How does a small protein hold on to a surface where greasy side chains lie among charges and loop backbone? It has to cover the nonpolar patches without stranding polar groups that would otherwise be content in water. That is the problem posed by this site on a GIY-YIG nuclease family protein from Alphaproteobacteria, and the binder facing it is a helical minibinder of 84 residues.

The target: MSNVVPIEQGRFWLHRYPVIQETFFTREDAAAYCRVSVPAFTKLVRAKMLPVALKMGWWKDHLDQAQAKLDPLNSDRNVYSSEVYFIECEQFCKIGFSTYPVSRMADLQASNSFELRLLHTIRGDDIIETKVHNRFADVRVRGEWFKKVPTLLAYIEWLKAKHPTAGGGGRP

The starting binder: MHEVFDKFLSEEEREINKELFEELEKIAKKGGYKPEEVLEMFFYLLKNFMNPDEILEELKKQGLSRGEAKKVVAVLQVVFYEED

The two are predicted to dock like this:
Amino acid sequence: MSNVVPIEQGRFWLHRYPVIQETFFTREDAAAYCRVSVPAFTKLVRAKMLPVALKMGWWKDHLDQAQAKLDPLNSDRNVYSSEVYFIECEQFCKIGFSTYPVSRMADLQASNSFELRLLHTIRGDDIIETKVHNRFADVRVRGEWFKKVPTLLAYIEWLKAKHPTAGGGGRP
Amino acid sequence: MHEVFDKFLSEEEREINKELFEELEKIAKKGGYKPEEVLEMFFYLLKNFMNPDEILEELKKQGLSRGEAKKVVAVLQVVFYEED
Repeated sequence: MSNVVPIEQGRFWLHRYPVIQETFFTREDAAAYCRVSVPAFTKLVRAKMLPVALKMGWWKDHLDQAQAKLDPLNSDRNVYSSEVYFIECEQFCKIGFSTYPVSRMADLQASNSFELRLLHTIRGDDIIETKVHNRFADVRVRGEWFKKVPTLLAYIEWLKAKHPTAGGGGRP
Repeated sequence: MHEVFDKFLSEEEREINKELFEELEKIAKKGGYKPEEVLEMFFYLLKNFMNPDEILEELKKQGLSRGEAKKVVAVLQVVFYEED
């Protein structure tokens, strides 16, 4: 049987834990810190995409860690030739990628009697698209179509703050 | 042991969980930790892990039995986590 005793290893972290100014937020301040509405913040917490509060409130370090994990663009790559898009159709949301999202939506609209609406785009490719698909796998309907659940809308709201639409597509 | 955590606990919480804090004291003594060091360990765990399930797995990796790790997490939840 092993006789390894990790006592010294178990005490190592006590010396490495610096004196840190701890910041705790109310719900309103935590939502503002994450740049989302209070309802969206609350939905993300219930979905376990943002942390629950401690008795002292929402810990800034927890919000920072959770937002880093929530970000599909957490690599060093910042240049993409394509965008991941979110298109609303009734009670569904299509999550795909395209070099030309506006043209892609126009093509989709031409074959669809229901109004389509481009909710948002972020820079990215099929790898980024897959990360988002996996995050919402539980509400996937078929292919690239997902149920438009409140959690997905809250996530899109967070993405709008974190990663504004890449191109100047609204220029006249 | 509970004295270290008094600013995080009501008198009712301390009394209801007295036995659990006694178990934590036994676990801490086995590991060679003073009460102040246990509090620092809790802040380290809270800072590096966002939820109790991750903390449980880390404690098991550090060599605590599943039962010991559950008791440590139970104390951490009583002291620091908001009840629904």

All structures and binding effects here are computed, and none has been measured. Each variant makes one change to the working design, the best binder so far, and is judged against it.

## Leu46→Tyr

What happens when a leucine in the binder's third helix becomes tyrosine? Leu46→Tyr is predicted to diminish binding. The leucine rests against the target's Trp59, and its backbone hydrogen-bonds to the target's His62. The variant cannot be placed reliably, perhaps because a long, rigid ring fits this spot poorly. Leucine stays.

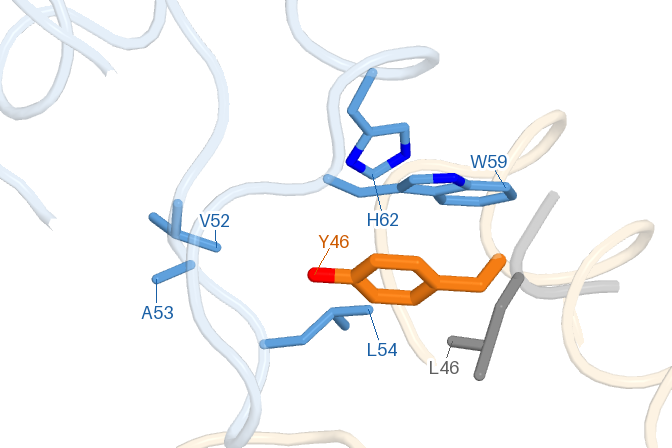
Leu46→Tyr near the target's Trp59 and His62, with the old side chain in gray, the new one in orange and target residues in blue. The close-ups each come from a single predicted structure, whose polar contacts are dashed; only those that persist from model to model count as bonds in the text.

## Glu37→Met

How does methionine fare earlier in that helix? Glu37→Met leaves predicted binding about level. The glutamate lies against the target's Leu14, seemingly a good neighbor for an oily side chain, but the variant's position is too uncertain to show any new contact. Glutamate is kept.

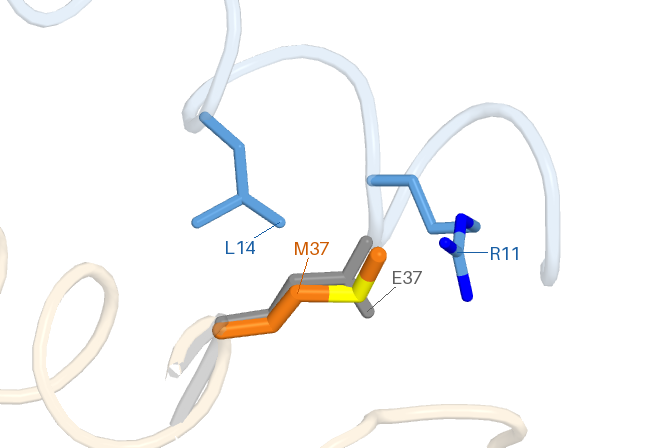
Glu37→Met, laid onto the earlier design's pose, near the target's Arg11 and Leu14.

## Tyr81→Arg

And arginine in the binder's tail? Tyr81→Arg is predicted to diminish binding, so tyrosine remains. Its ring covers the target's Val52 and Leu54, while the arginine variant finds no dependable placement. A flexible, charged chain is probably a poor partner for these two hydrocarbons.

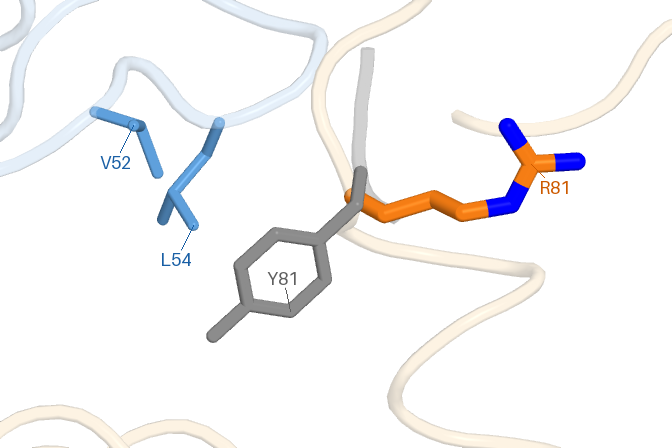
Tyr81→Arg beside the target's Val52 and Leu54.

## Glu82→Tyr

What does a ring do one position along? Glu82→Tyr has little predicted effect and is set aside. The glutamate only grazes the target's Ala53, Leu54 and Lys55, whereas tyrosine leans on Lys55 and hydrogen-bonds to its backbone. The binder's Glu54 also gains a salt bridge to the target's Lys69, but the binder's Tyr33 loses a hydrogen bond and some packing. These effects may cancel.

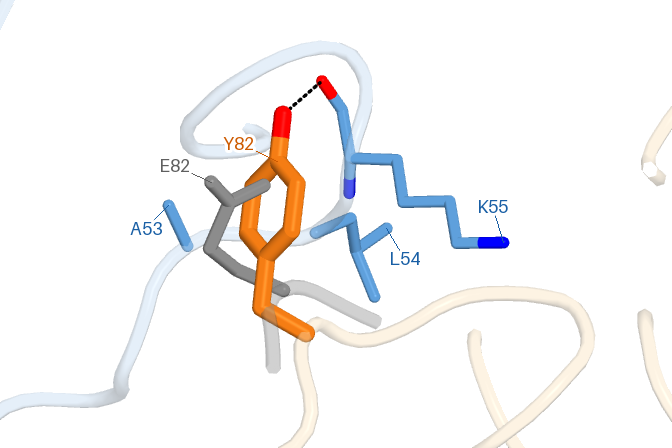
Glu82→Tyr beside the target's Ala53, Leu54 and Lys55.

## Tyr81→Glu

How does a negative charge do at binder position 81? Tyr81→Glu is expected to diminish binding, and is dropped. The ring's contact with the target's Val52 and Leu54 gives way to an uncertain pose. Since both charges fare poorly, losing the ring likely matters more than the sign of the charge.

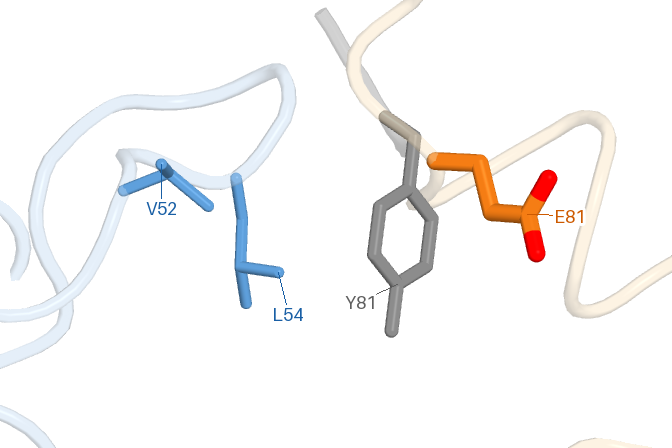
Tyr81→Glu next to the target's Val52 and Leu54.

## Phe43→Glu

What about trading a ring for an acid in the third helix? Predicted binding hardly moves with Phe43→Glu. Both side chains lie against the target's Tyr17, which suggests this contact needn't be aromatic. The binder also shifts, gaining contacts with the target's His62, Lys69 and Ala53 while losing some with Arg11, Trp13 and Leu14. Phenylalanine stays.

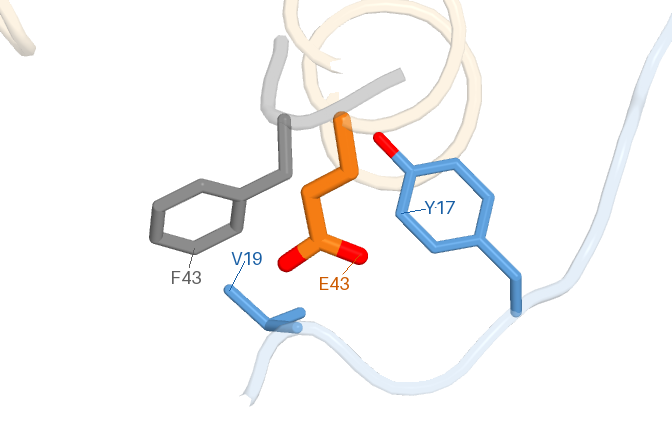
Phe43→Glu near the target's Tyr17 and Val19.

## Tyr33→Leu

How does leucine serve in the loop before the third helix? Tyr33→Leu is predicted to be roughly neutral. The tyrosine touches the target's Arg11 and Leu14 and hydrogen-bonds to the Arg11 backbone. Leucine makes no lasting contact, but the binder moves and its Glu40 meets the target's Leu14. The tyrosine's contacts seem dispensable, though without a gain the working design stands.

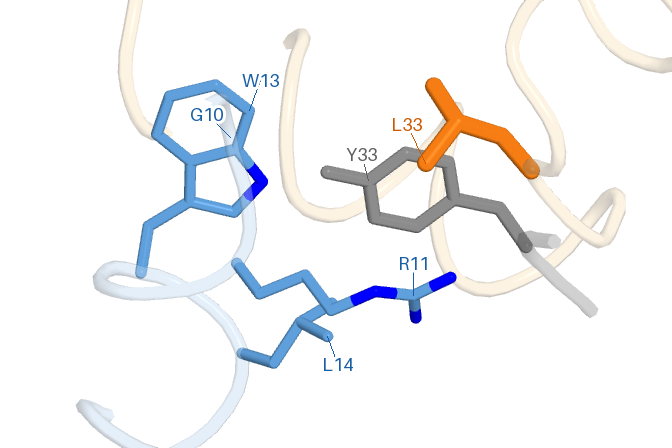
Tyr33→Leu near the target's Arg11, Trp13 and Leu14.

## Gly31→Leu

What comes of adding a side chain at the end of the second helix? Gly31→Leu makes no clear difference to predicted binding and is not kept. Neither residue engages the target steadily. The binder's nearby Tyr33 loses its bond to the target's Arg11 and its contact with Leu14, again at little apparent cost.

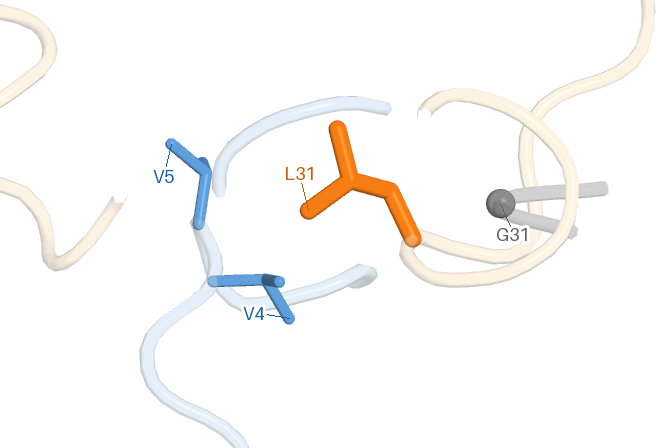
Gly31→Leu, shown with the target's Val4 and Val5.

## Tyr81→Met

How does an uncharged, greasy chain compare with the tail's tyrosine? Tyr81→Met is predicted to diminish binding. Methionine should be chemically at home on the target's Val52 and Leu54, yet the variant has no trustworthy pose. Together with arginine and glutamate, this suggests that the tyrosine's broad, rigid shape matters. It stays.

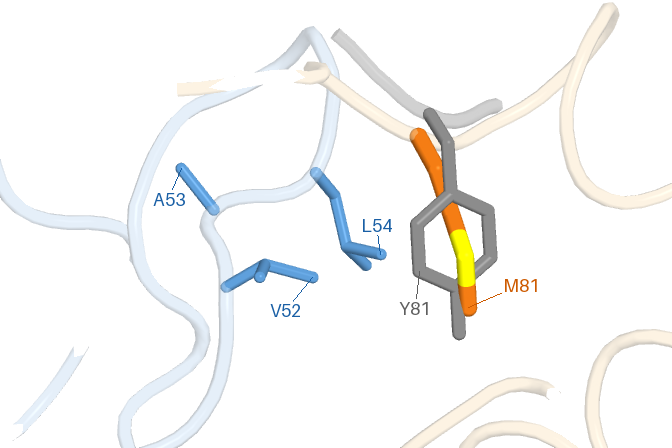
Tyr81→Met beside the target's Val52, Ala53 and Leu54.

## Phe80→Glu

What does an acid do in the fifth helix? Predicted binding is diminished by Phe80→Glu, so it is discarded. The phenylalanine's backbone hydrogen-bonds to that of the target's Lys55, and the variant cannot be positioned with confidence. Glutamate has the same backbone atoms, so the contact alone doesn't explain the loss; the ring may help hold this segment in place.

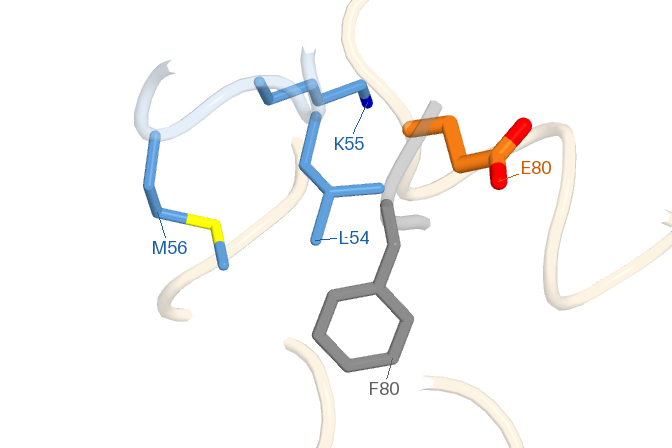
Phe80→Glu, laid onto the earlier design's pose, near the target's Leu54, Lys55 and Met56.

## Val79→Gln

And a polar side chain next door? Val79→Gln leaves predicted binding much as it was. The valine only brushes the target's Lys55, so there may be little to lose, although the variant's pose is too doubtful to say what glutamine does. Valine is retained.

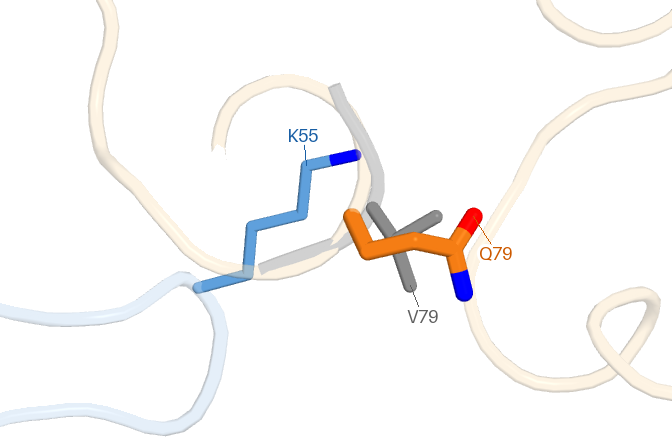
Val79→Gln, laid onto the earlier design's pose, beside the target's Lys55.

## Asn51→Phe

What does a ring do in the loop after the third helix? Asn51→Phe is predicted to boost binding. The asparagine has no steady partner, but phenylalanine settles against the target's Lys48, Leu50 and Pro51. Leucine, proline and the hydrocarbon stem of lysine all offer nonpolar surface, and covering it plausibly drives the gain.

The binder shifts too: its Met50 reaches the target's His62, its Glu54 pairs with the target's Lys69, and its Tyr33 loses contacts. This variant becomes the working design.

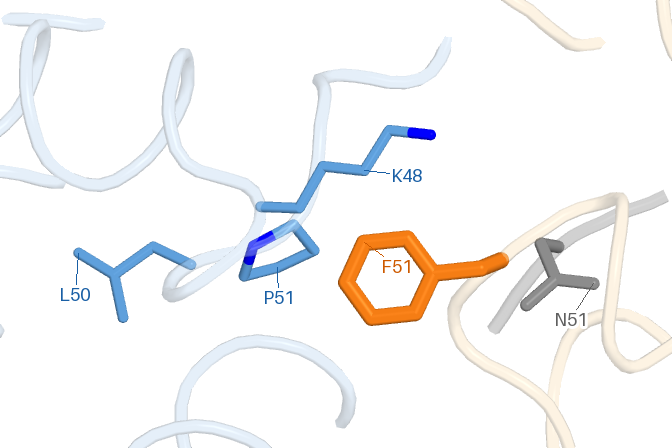
Asn51→Phe with the target's Lys48, Leu50 and Pro51.

## Glu82→Ala

With Phe51 in the binder, what does trimming residue 82 do? Glu82→Ala is predicted to boost binding, and is carried forward. In the current pose, glutamate and alanine both touch the target's Ala53 and form a backbone-to-backbone hydrogen bond with it, so the contacts don't explain the gain. As tyrosine was neutral in the starting design, small size may count for more than removing the charge.

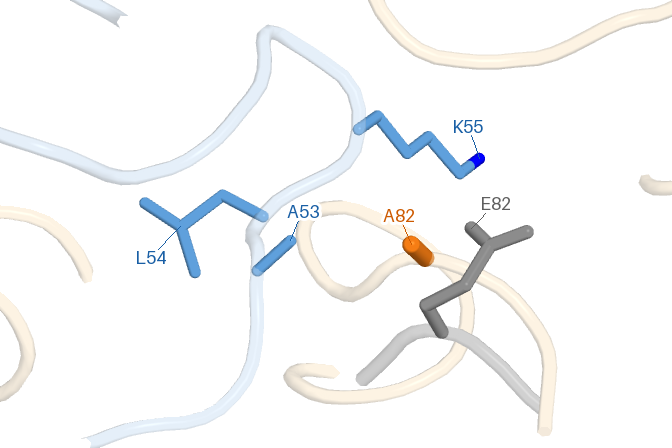
Glu82→Ala next to the target's Ala53, Leu54 and Lys55.

## Glu37→Gln

What if the binder's Glu37 keeps its shape but loses its charge? Glu37→Gln is predicted to change little and is not adopted. The glutamate now only skims the target's Leu14, and glutamine skims Trp13 instead. The binder's Lys47 also loses packing against the target's Asp61. Like methionine, glutamine suggests that this position is peripheral.

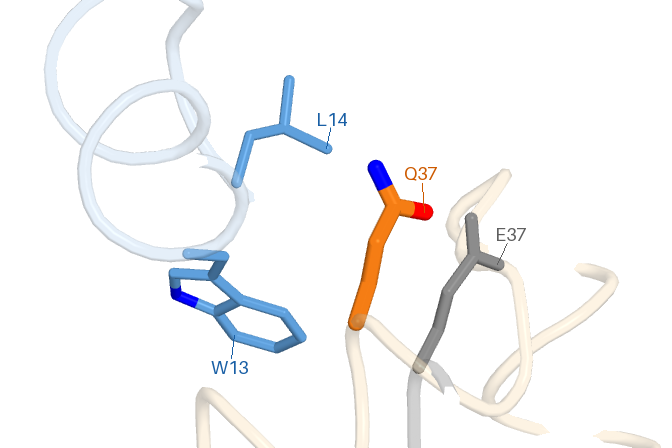
Glu37→Gln near the target's Trp13 and Leu14.

## Glu58→Phe

How does a ring fare in the fourth helix? With Glu58→Phe, predicted binding holds steady. The glutamate has no consistent target contact, while phenylalanine meets the target's Phe12. The new aromatic pairing brings no evident benefit, perhaps because that part of the target is mobile. Glutamate stays.

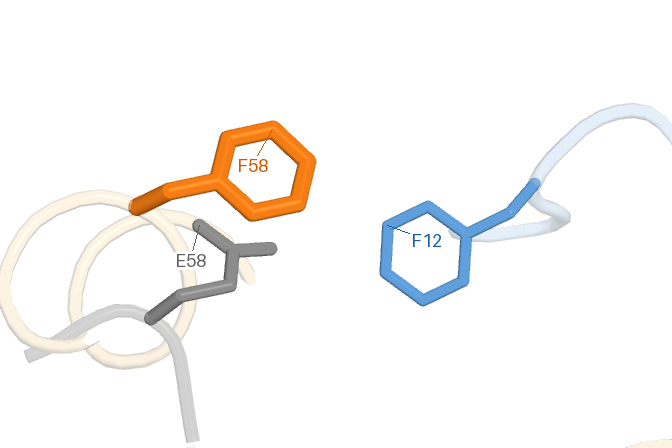
Glu58→Phe with the target's Phe12.

## Met50→Pro

What does proline do just before the binder's Phe51? Met50→Pro is predicted to boost binding by a large margin, and joins the working design. Methionine spreads over the target's His62, Gln65, Ala66 and Lys69, while proline touches only His62 and Gln65. But the binder shifts, and its Phe51 now also reaches the target's Met49 and Ala66. Proline restricts the backbone and takes up less room, so it may brace the loop and let the neighboring ring seat more fully.

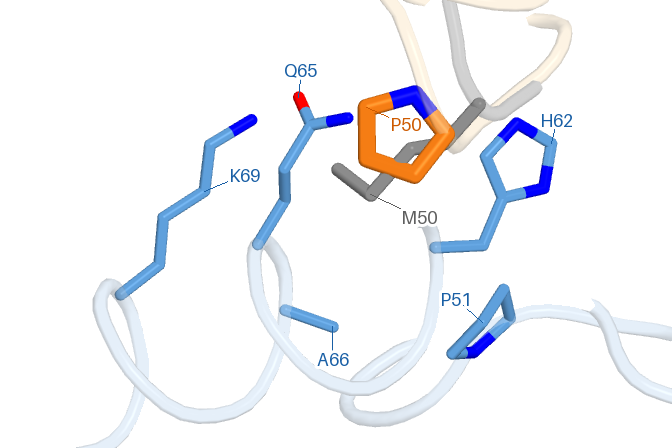
Met50→Pro near the target's Pro51, His62, Gln65, Ala66 and Lys69.

## What this target wants

The best design combines Met50→Pro, Asn51→Phe and Glu82→Ala. It is predicted to bind far better than the starting binder, with a confidently modelled interface.

Its sequence: MHEVFDKFLSEEEREINKELFEELEKIAKKGGYKPEEVLEMFFYLLKNFPFPDEILEELKKQGLSRGEAKKVVAVLQVVFYAED

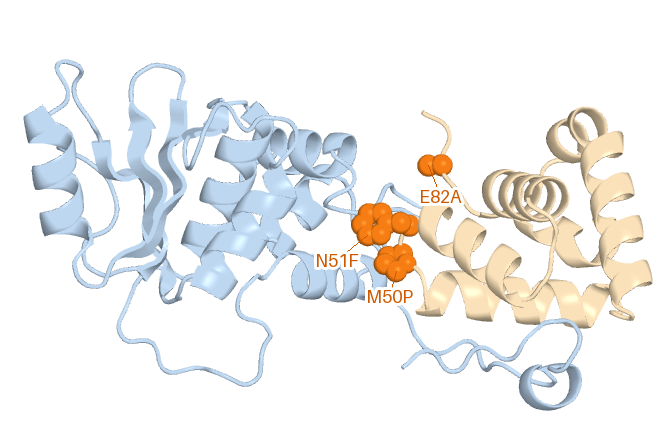
The whole final complex, with the target in pale blue, the binder in pale orange and the side chains that differ from the start as orange spheres.

The predictions favor two main points of attachment. One is the binder's central loop, with a compact, rigid proline at 50 and an aromatic ring at 51 against the target's Lys48 to Pro51 and Ala66. The other is the binder's tail, where residues 78 to 80 hydrogen-bond to the target's Lys55 and residue 82 pairs with the backbone of the target's Ala53. Here the preferred side chains are phenylalanine at 80, a small alanine at 82, and tyrosine at 81 to cover the target's Val52 and Leu54.

Leucine is favored over tyrosine at binder position 46. Around these contacts, the binder's Glu13, Lys47, Asp53 and Glu54 form modelled salt bridges with the target's Lys55, Asp61, Lys48 and Lys69, respectively, though no variant tests them directly.

The predictions argue against an acid at binder position 80 and against charged or flexible replacements for the ring at 81. They show little return from the changes tried at 31, 33, 37, 43, 58 and 79, so a new contact is not enough in itself, particularly toward the target's N-terminal stretch.